# Side-chain variants of a minibinder against a glyoxalase-like protein

The target was a glyoxalase-like domain-containing protein. Its binding site comprised the N-terminal strand, nearby strands and adjoining loops.

Target sequence: MLHHISIGVRDLALASEFYDAALGALGFRRVFEDDTATGYGLEEDKDLLCLKLRPDATPPGAGFHLAFAAPTRAAVDAFHAEALRVGGKDNGAPGLREDYGDHYYAAFLVDPDGHHIEAVINRPLA

Starting binder, 76 residues: SYNVDFSNMTMDEAYDVFSDLFNNDPEYAAEFERRIDAYLKEYGGDIEVEFGPDESEMKQIFFMLFDAIKRVFAPQ

Here is the predicted structure of the unmutated complex.
């Protein structure tokens, strides 16, 4: 079964600062950490994304990204704003993506190691 | 057939189809793992997906990978 995703990062402290800001805005938290890894998830002992220290990590190819569910449009906004504050790179400002439907609200970032990530909520406004 | 076109489905619709096949068809499950693993090795850089016995994270991981899954199983 699908259990979790691991990504290689060149500087664990820097990457953890970025993902604390970006994923913290979405309600994720560190659920595991040691000298070589930081795990993020929604429930204790259940990491969904694991940062693994790899000093020679390579960036992903063009067009690949990971998507994270956001609970609100404000969380998508905060995901983007907070990540930029800690050194993330903009890859698409928060907004509707009408090509994906009337309610697809998303933002896109590039992390310090070149991984492309998205936060998305796809539902009508409450 | 191993090819299921997810491109015209919502994530919830796609997950329902995927989970039925993945849980009940071992040949589909093996092919799914093989295609995702190959795609990530070619295009994902230092990204790995872990497959384990626990299903509790399966839907959330499927969502995280949904764009890749659509590309890997897209009709060509």
């Amino acid at each position: 079964m699908l259990h979790h995703i691991s990504i290689g990062v060149r500087d664990l402290a820097l990457a953890s600062e970025f993902y604390d800001a970006a994923l913290g805005a979405l309600g994720f938290r560190r659920v595991f950490e040691d000298d070589t890894a930081t795990g993020y998830g929604l429930e204790e002992d259940k990491d969904l994304l694991c940062l693994k220290l790899r000093p020679d990590a390579t960036p992903p190819g063009a067009g690949f990204h990971l998507a994270f569910a956001a609970p609100t449009r404000a969380a998508v906004d905060a995901f983007h704003a907070e990540a930029l504050r800690v050194g993330g790179k903009d890859n698409g400002a928060p907004g509707l993506r009408e090509d994906y439907g009337d309610h697809y609200y998303a933002a896109f970032l590039v992390d310090p190691d070149g991984h492309h990530i998205e936060a998305v909520i796809n539902r009508p406004l409450a | 057939s191993y090819n299921v076109d997810f491109s015209n489905m919502t994530m919830d619709e796609a997950y329902d189809v995927f989970s039925d096949l993945f849980n009940n068809d071992p040949e589909y499950a093996a092919e799914f793992e093989r295609r995702i693993d190959a795609y990530l090795k070619e295009y994902g850089g230092d990204i790995e997906v872990e497959f384990g016995p626990d299903e509790s994270e399966m839907k959330q991981i499927f969502f995280m990978l949904f764009d890749a899954i659509k590309r890997v199983f897209a009709p060509q």

The binder's strand paired with the target's between Met1 and Gly8. Binder helix 3 lay across target Ile5, Leu48 and Phe68, helix 1 met target Met1 and Leu2, and helix 2 reached target Phe64. All structures and binding effects described here were inferred by computation, not observed. Each design was made from, and compared with, the current lead; edited positions always belong to the binder.

## Design 1

The first design carried valine in place of Ile47 and arginine in place of Glu57. In the strand, Ile47 had touched target Ile7, Phe64 and His115; in helix 3, Glu57 had rested against target Lys46 and Leu48. The interface was predicted to become stronger, and this design became the current lead.

Val47 lost contact with target His115, while Arg57 formed a salt bridge with target Asp47 and hydrogen bonds to its backbone and to target His3. Charge complementarity plausibly helped, although neither edit was tested alone.

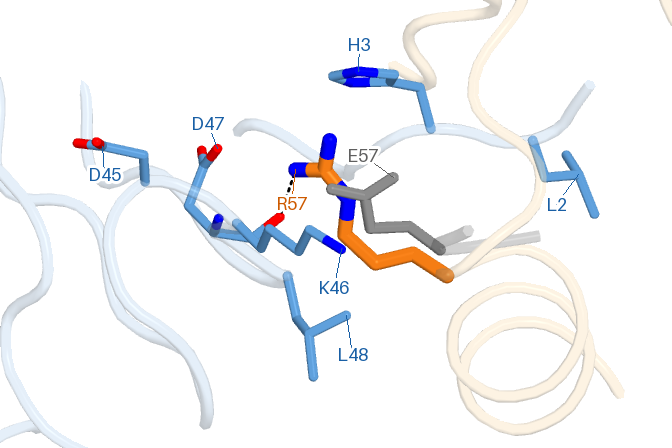
Arginine (new side chain, orange) in place of Glu57 (old, gray), with target His3, Lys46, Asp47 and Leu48 (blue). Each close-up shows one of several predicted models, with close polar atoms joined by dashes; the text follows the consensus of the predictions, so the two can differ.

## Design 2

Threonine in place of Asp46 accompanied valine in place of Gly52. Loop residue Asp46 had made backbone hydrogen bonds with target Gly8 and Thr58, and strand residue Gly52 with target Met1. Predicted affinity turned out lower, and neither edit was kept.

Val52 added contact with target His3, but Thr46 lost the bond to target Thr58, and binder Phe18 and Met58 parted from target Leu2. Loosening at either end of the strand could have been responsible.

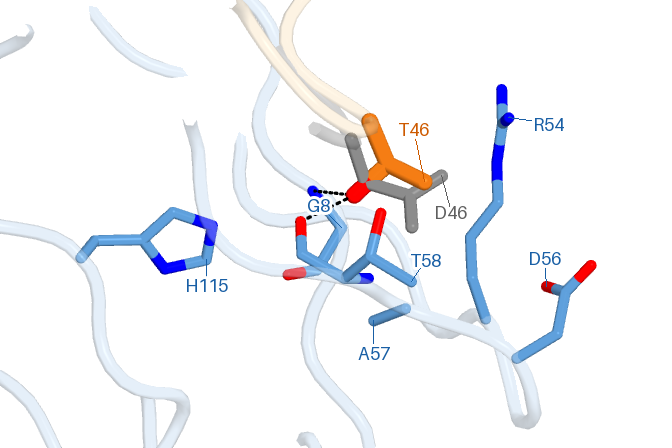
Threonine in place of Asp46, with target Gly8, Ala57 and Thr58.

## Design 3

Lysine stood in place of Arg57, the partner of target His3 and Asp47. Modelled binding was essentially preserved, and the current lead retained arginine.

Lys57 kept the salt bridge and hydrogen-bonded to the same residues, suggesting that either long, positively charged side chain could serve.

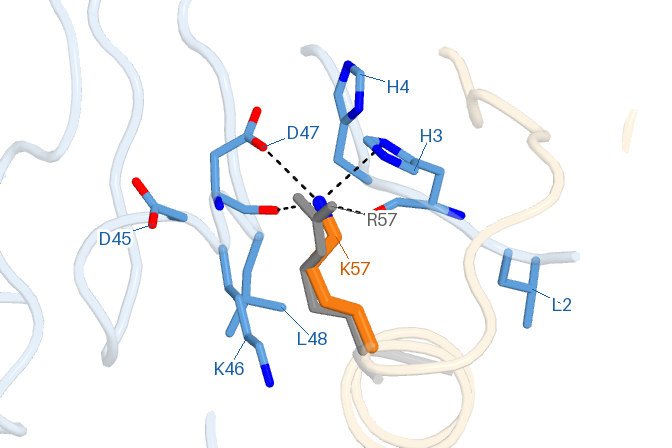
Lysine in place of Arg57, with target His3, Asp47 and Leu48.

## Design 4

Proline was introduced in place of Glu55, a loop residue touching target Met1. The computed complex appeared about as stable as the current lead, which stayed unchanged.

Pro55 maintained that contact, which apparently required no negative charge and tolerated a stiffer backbone.

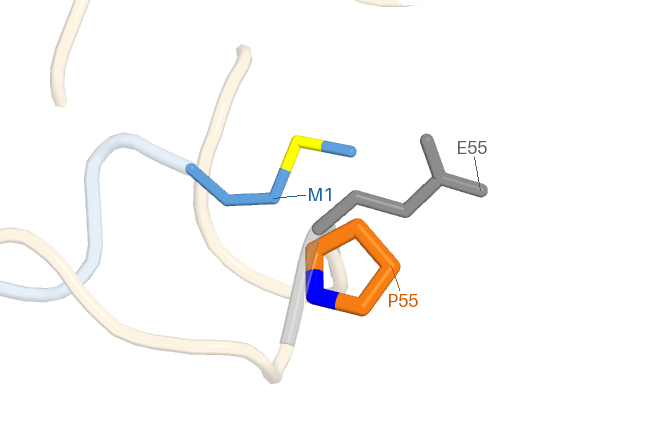
Proline in place of Glu55, with target Met1.

## Design 5

This design had tyrosine in place of Phe51 and valine in place of Ile61. From the strand, Phe51 had contacted target Met1 and Leu2; from helix 3, Ile61 had covered target Leu2 through Ile5, and Leu48. The predicted interface became stronger, and both edits were carried forward.

Tyr51 retained target Leu2, and Val61 retained target Leu2, His4 and Ile5. These reduced contacts did not explain the gain, though the smaller valine may have fitted more easily against the target strand.

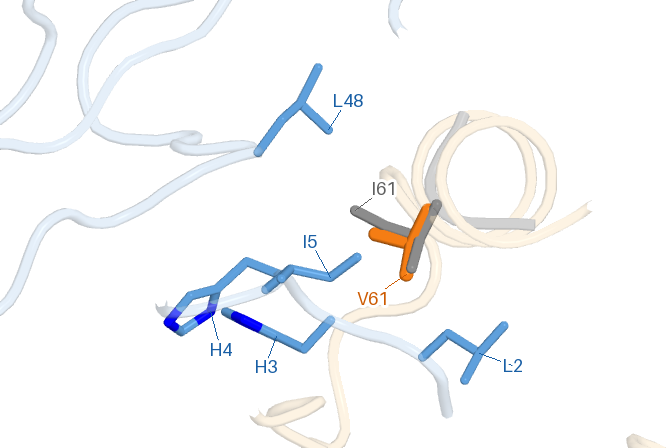
Valine in place of Ile61, with target Leu2, His4 and Ile5.

## Design 6

Asparagine in place of Tyr43 was combined with valine in place of Arg57. Tyr43, in helix 2, had shared a backbone hydrogen bond with target Gly61, and Arg57 had engaged target His3 and Asp47. Computed affinity came out lower, and the edits were dropped.

Asn43 kept the backbone bond, whereas Val57 touched only target Leu48. Loss of arginine's salt bridge and hydrogen bonds was the likelier cause.

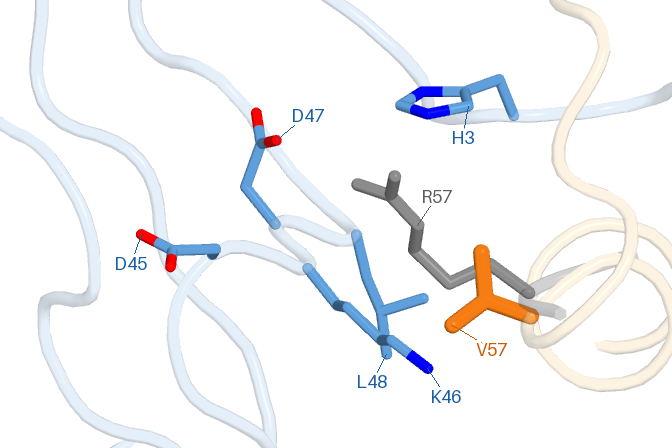
Valine in place of Arg57, with target His3, Asp47 and Leu48.

## Design 7

The edits were glycine in place of Asp46, which had bonded to target Gly8 and Thr58, and phenylalanine in place of Val61, which had faced target Leu2, His4 and Ile5. Predicted binding was severely impaired, leaving the current lead in place.

Gly46 only grazed the target. Phe61 additionally reached target His3 and Leu48, and binder Arg57 lost its salt bridge. A more flexible loop, crowding by the ring, or both may have contributed.

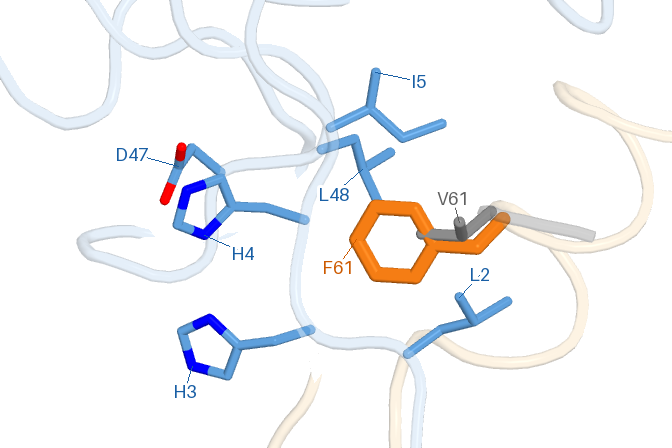
Phenylalanine in place of Val61, with target His3, Ile5, Asp47 and Leu48.

## Design 8

This design carried histidine in place of Glu55, glutamine in place of Phe62 and glycine in place of Ala68. The original residues had touched target Met1, Leu2 and Phe64, respectively. The modelled complex appeared far less stable than the current lead and was set aside.

The binder could not be placed reliably, so its new contacts were unknown. Removing a hydrophobic ring and introducing glycine might each have destabilized helix 3.

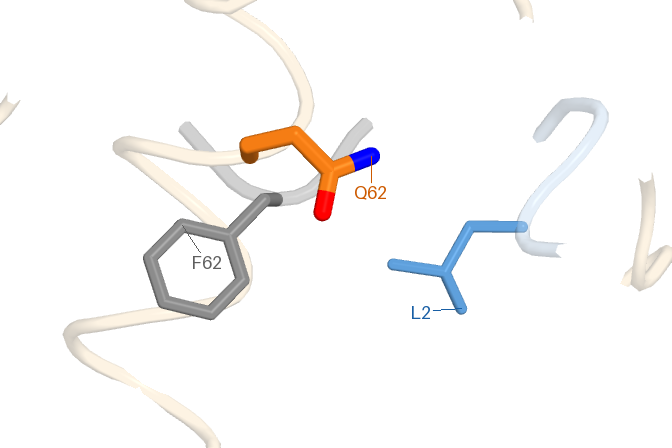
Glutamine in place of Phe62, overlaid on the earlier design's pose, with target Leu2.

## Design 9

Tyrosine in place of Phe18 came with leucine in place of Glu50 and arginine in place of Asp54. Phe18, in helix 1, had touched target Leu2, and loop residue Asp54 had made little contact. Glu50, in the paired strand, had hydrogen-bonded to target Ser6 and formed a salt bridge with target Lys52. The interface was predicted to become much weaker, and no edit was retained.

No dependable binding geometry emerged. Leucine could not supply glutamate's polar side-chain interactions, but the cause remained unresolved.

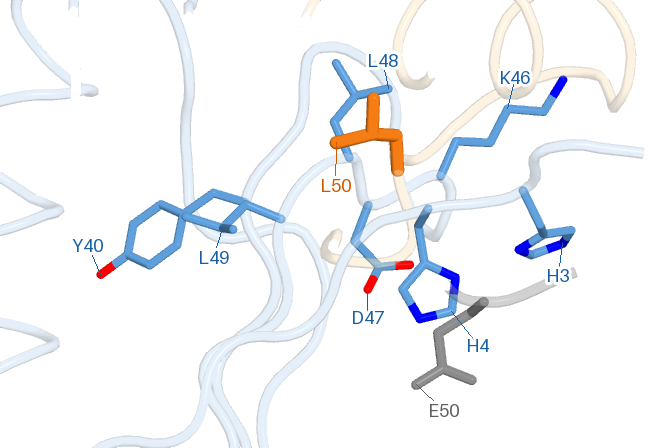
Leucine in place of Glu50, overlaid on the earlier design's pose, with target His3 and His4.

## Design 10

Lysine was introduced in place of Asp67, which had rested on target His65 from helix 3. Predicted affinity turned out lower, so aspartate stayed.

Lys67 gained a hydrogen bond to target Tyr104 and a salt bridge with target Glu118, but binder Asp46 lost its backbone bond to target Thr58. That distant loss may have outweighed the local gains.

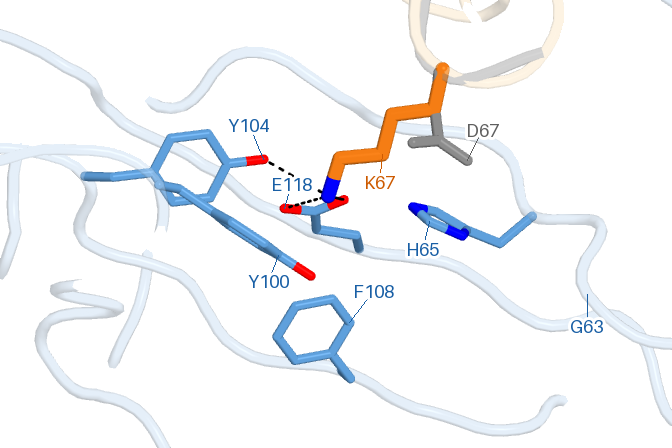
Lysine in place of Asp67, with target His65, Tyr104 and Glu118.

## Design 11

Tyrosine stood in place of Phe22, a helix 1 residue touching target Met1. Modelled binding was improved, making this the current lead.

Tyr22 kept that contact, reached target Leu2 and hydrogen-bonded to its backbone. The added hydroxyl probably helped secure the target's N-terminus. Elsewhere, binder Val47, Glu50 and Tyr51 gained contacts, while binder Phe62 left target Leu2.

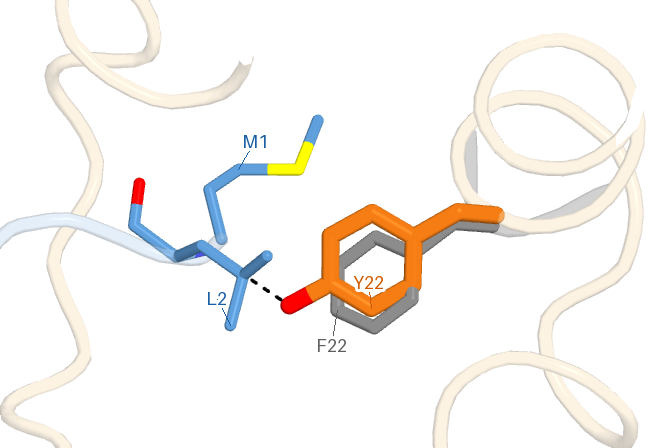
Tyrosine in place of Phe22, with target Met1 and Leu2.

## Design 12

Serine in place of Tyr43 accompanied isoleucine in place of Tyr51. Tyr43 had earlier bonded to the backbone of target Gly61, and Tyr51 had lain against target Met1 and Leu2. The computed complex appeared less stable than the current lead, and both edits were discarded.

Ile51 kept the same partners, but Ser43 scarcely reached the target, and binder Tyr22 lost its hold on target Leu2. New hydrogen bonds elsewhere, to target His3 and Thr58, apparently did not compensate.

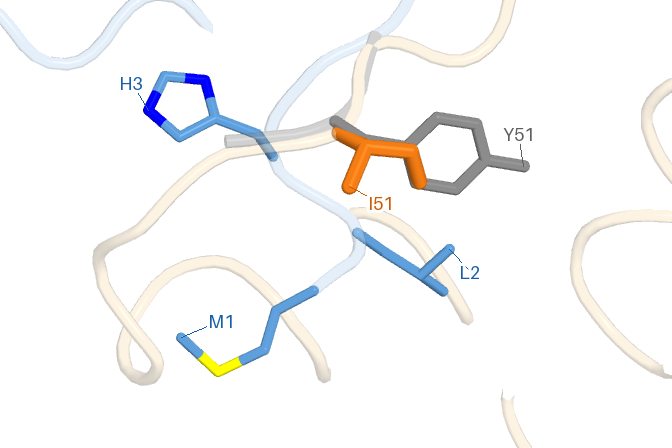
Isoleucine in place of Tyr51, with target Met1, Leu2 and His3.

## Design 13

This design had tyrosine in place of Glu48 and leucine in place of Met64. Strand residue Glu48 had paired with target Ser6 and formed a salt bridge with target Arg54. Met64, in helix 3, had nestled among target Ile5, Leu48, Leu49 and Phe68. The predicted interface became weaker, and the current lead stood.

The backbone bonds survived, but Tyr48 lacked the salt bridge, and the shorter, branched Leu64 missed target Ile5 and Leu49. Either loss could have mattered.

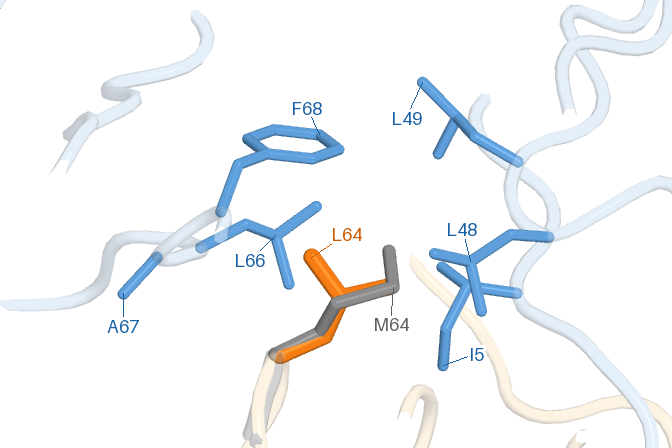
Leucine in place of Met64, with target Ile5, Leu48, Leu49 and Phe68.

## Design 14

The edits were leucine in place of Asn23, histidine in place of Glu50 and alanine in place of Phe63. Asn23, in helix 1, had only brushed target Met1. Glu50 had engaged target His3, His4, Ser6 and Lys52, and Phe63, in helix 3, had covered target Ala67 through Ala69, and Val120. Computed affinity came out higher, and all three edits entered the current lead.

Leu23 settled against target Met1. His50 lost the salt bridge but kept the strand pairing and the bond to target Ser6, adding contact with target Ile5. These gains may have outweighed the near absence of contact at binder Ala63 and the loss of some bonds from binder Asp46, though no edit could be credited individually.

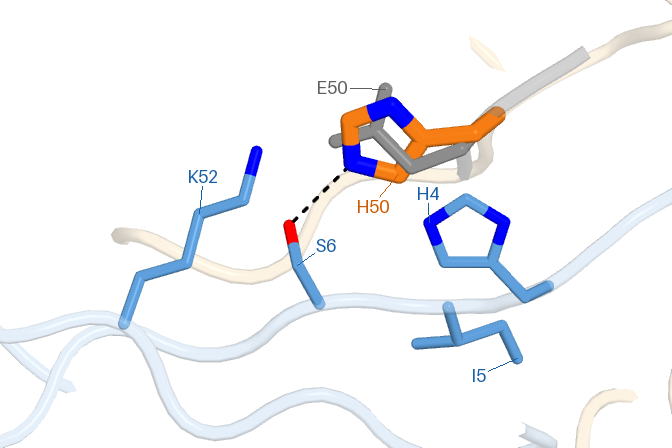
Histidine in place of Glu50, with target His4, Ile5, Ser6 and Lys52.

## Design 15

Helix 3 received histidine in place of Asp67 and leucine in place of Ala68, which had touched target His65 and Phe64, respectively. Predicted binding was roughly preserved, and the edits were not adopted.

Both contacts persisted, and His67 added hydrogen bonds to target Tyr104 and Glu118. Lost hydrophobic contacts at binder Tyr39, Val47 and Met58 may have offset the gain.

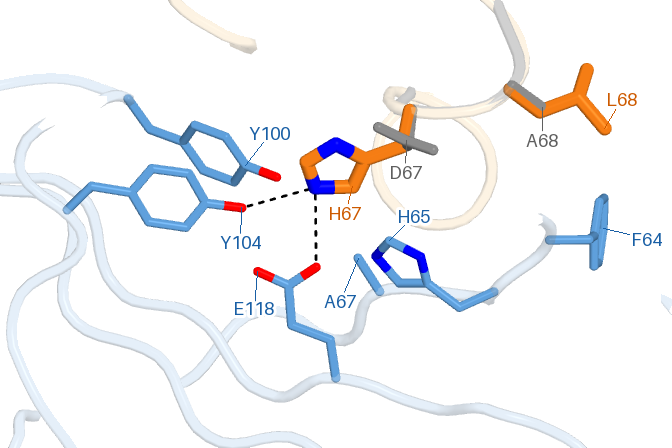
Histidine in place of Asp67 and leucine in place of Ala68, with target Phe64, His65, Tyr104 and Glu118.

## Design 16

Tryptophan was introduced in place of Leu23, a neighbour of target Met1. The modelled complex appeared less stable than the current lead, so leucine remained.

Trp23 still touched target Met1, but the hydrogen bond from binder Tyr22 shifted from target Leu2 to Met1, and its packing against target Leu2 disappeared. The bulky indole probably disturbed this arrangement.

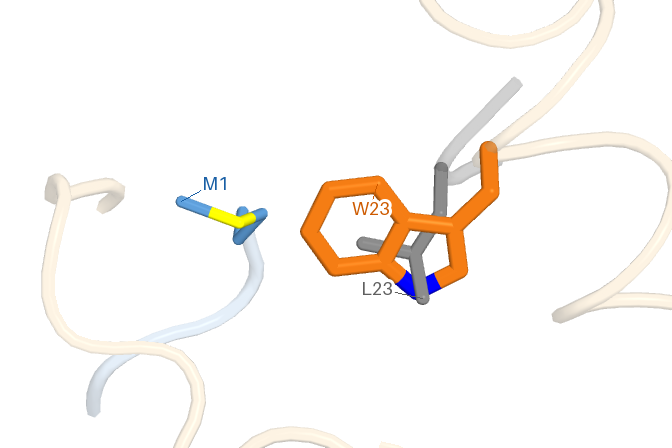
Tryptophan in place of Leu23, with target Met1.

## Design 17

This design combined tryptophan in place of Phe32, methionine in place of Val61 and tyrosine in place of Ala63. Phe32, in helix 2, had touched target Leu2; Val61 had met target Leu2, His4 and Ile5; Ala63 had grazed target Ala67. The interface was predicted to become far weaker, and the edits were rejected.

Trp32 kept its partner, Met61 added target His3, and Tyr63 reached target Ala69. However, binder Tyr22 and Met58 lost packing against target Leu2, as did binder His50 against target Ile5. Together, the larger side chains may have overfilled the interface.

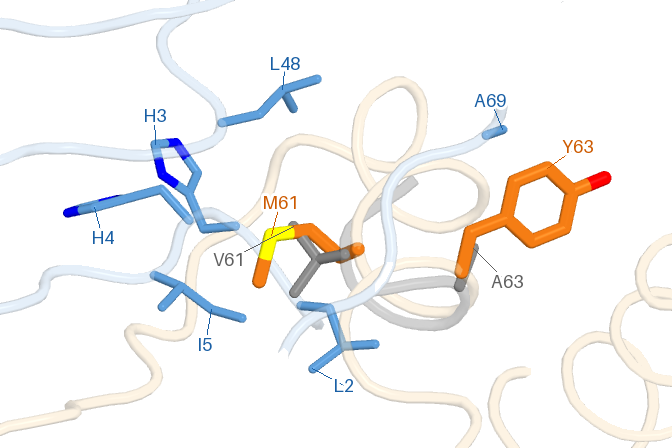
Methionine in place of Val61 and tyrosine in place of Ala63, with target Leu2, His3, Ile5 and Ala69.

## Overall lead and target preferences

Design 14 ranked highest, with predicted binding far better than that of the starting binder. It differed from the start by Tyr22, Leu23, Val47, His50, Tyr51, Arg57, Val61 and Ala63.

Final sequence: SYNVDFSNMTMDEAYDVFSDLYLNDPEYAAEFERRIDAYLKEYGGDVEVHYGPDESRMKQVFAMLFDAIKRVFAPQ

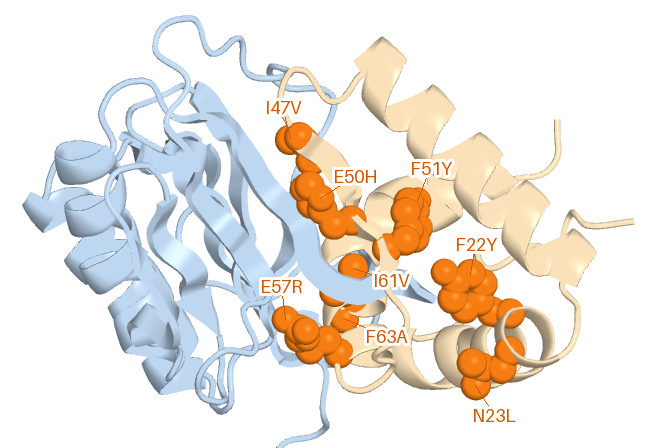
The final complex, with the target pale blue, the binder pale orange and side chains differing from the start as orange spheres.

The predictions favored a binder strand paired with the target's through positions 48, 50 and 52, preceded by Asp46 bonded to the backbone of target Thr58. Around target Met1 and Leu2, they favored a hydrophobic cluster, with a hydrogen-bonding tyrosine at binder position 22 and leucine over tryptophan at 23. Opposite target Asp47, arginine and lysine served about equally at binder position 57.

Less certainly, because the edits came in groups, the predictions favored compact valine at binder position 61, methionine at 64 to reach the target's hydrophobic patch, tyrosine at 51, and a polar side chain at 50 facing target Ser6. An aromatic ring at binder position 63 appeared dispensable. They disfavored designs with bulky residues at 61, glycine at 46 or 68, or lysine at 67. Added local contacts often brought no predicted benefit when existing packing or backbone bonds were lost elsewhere.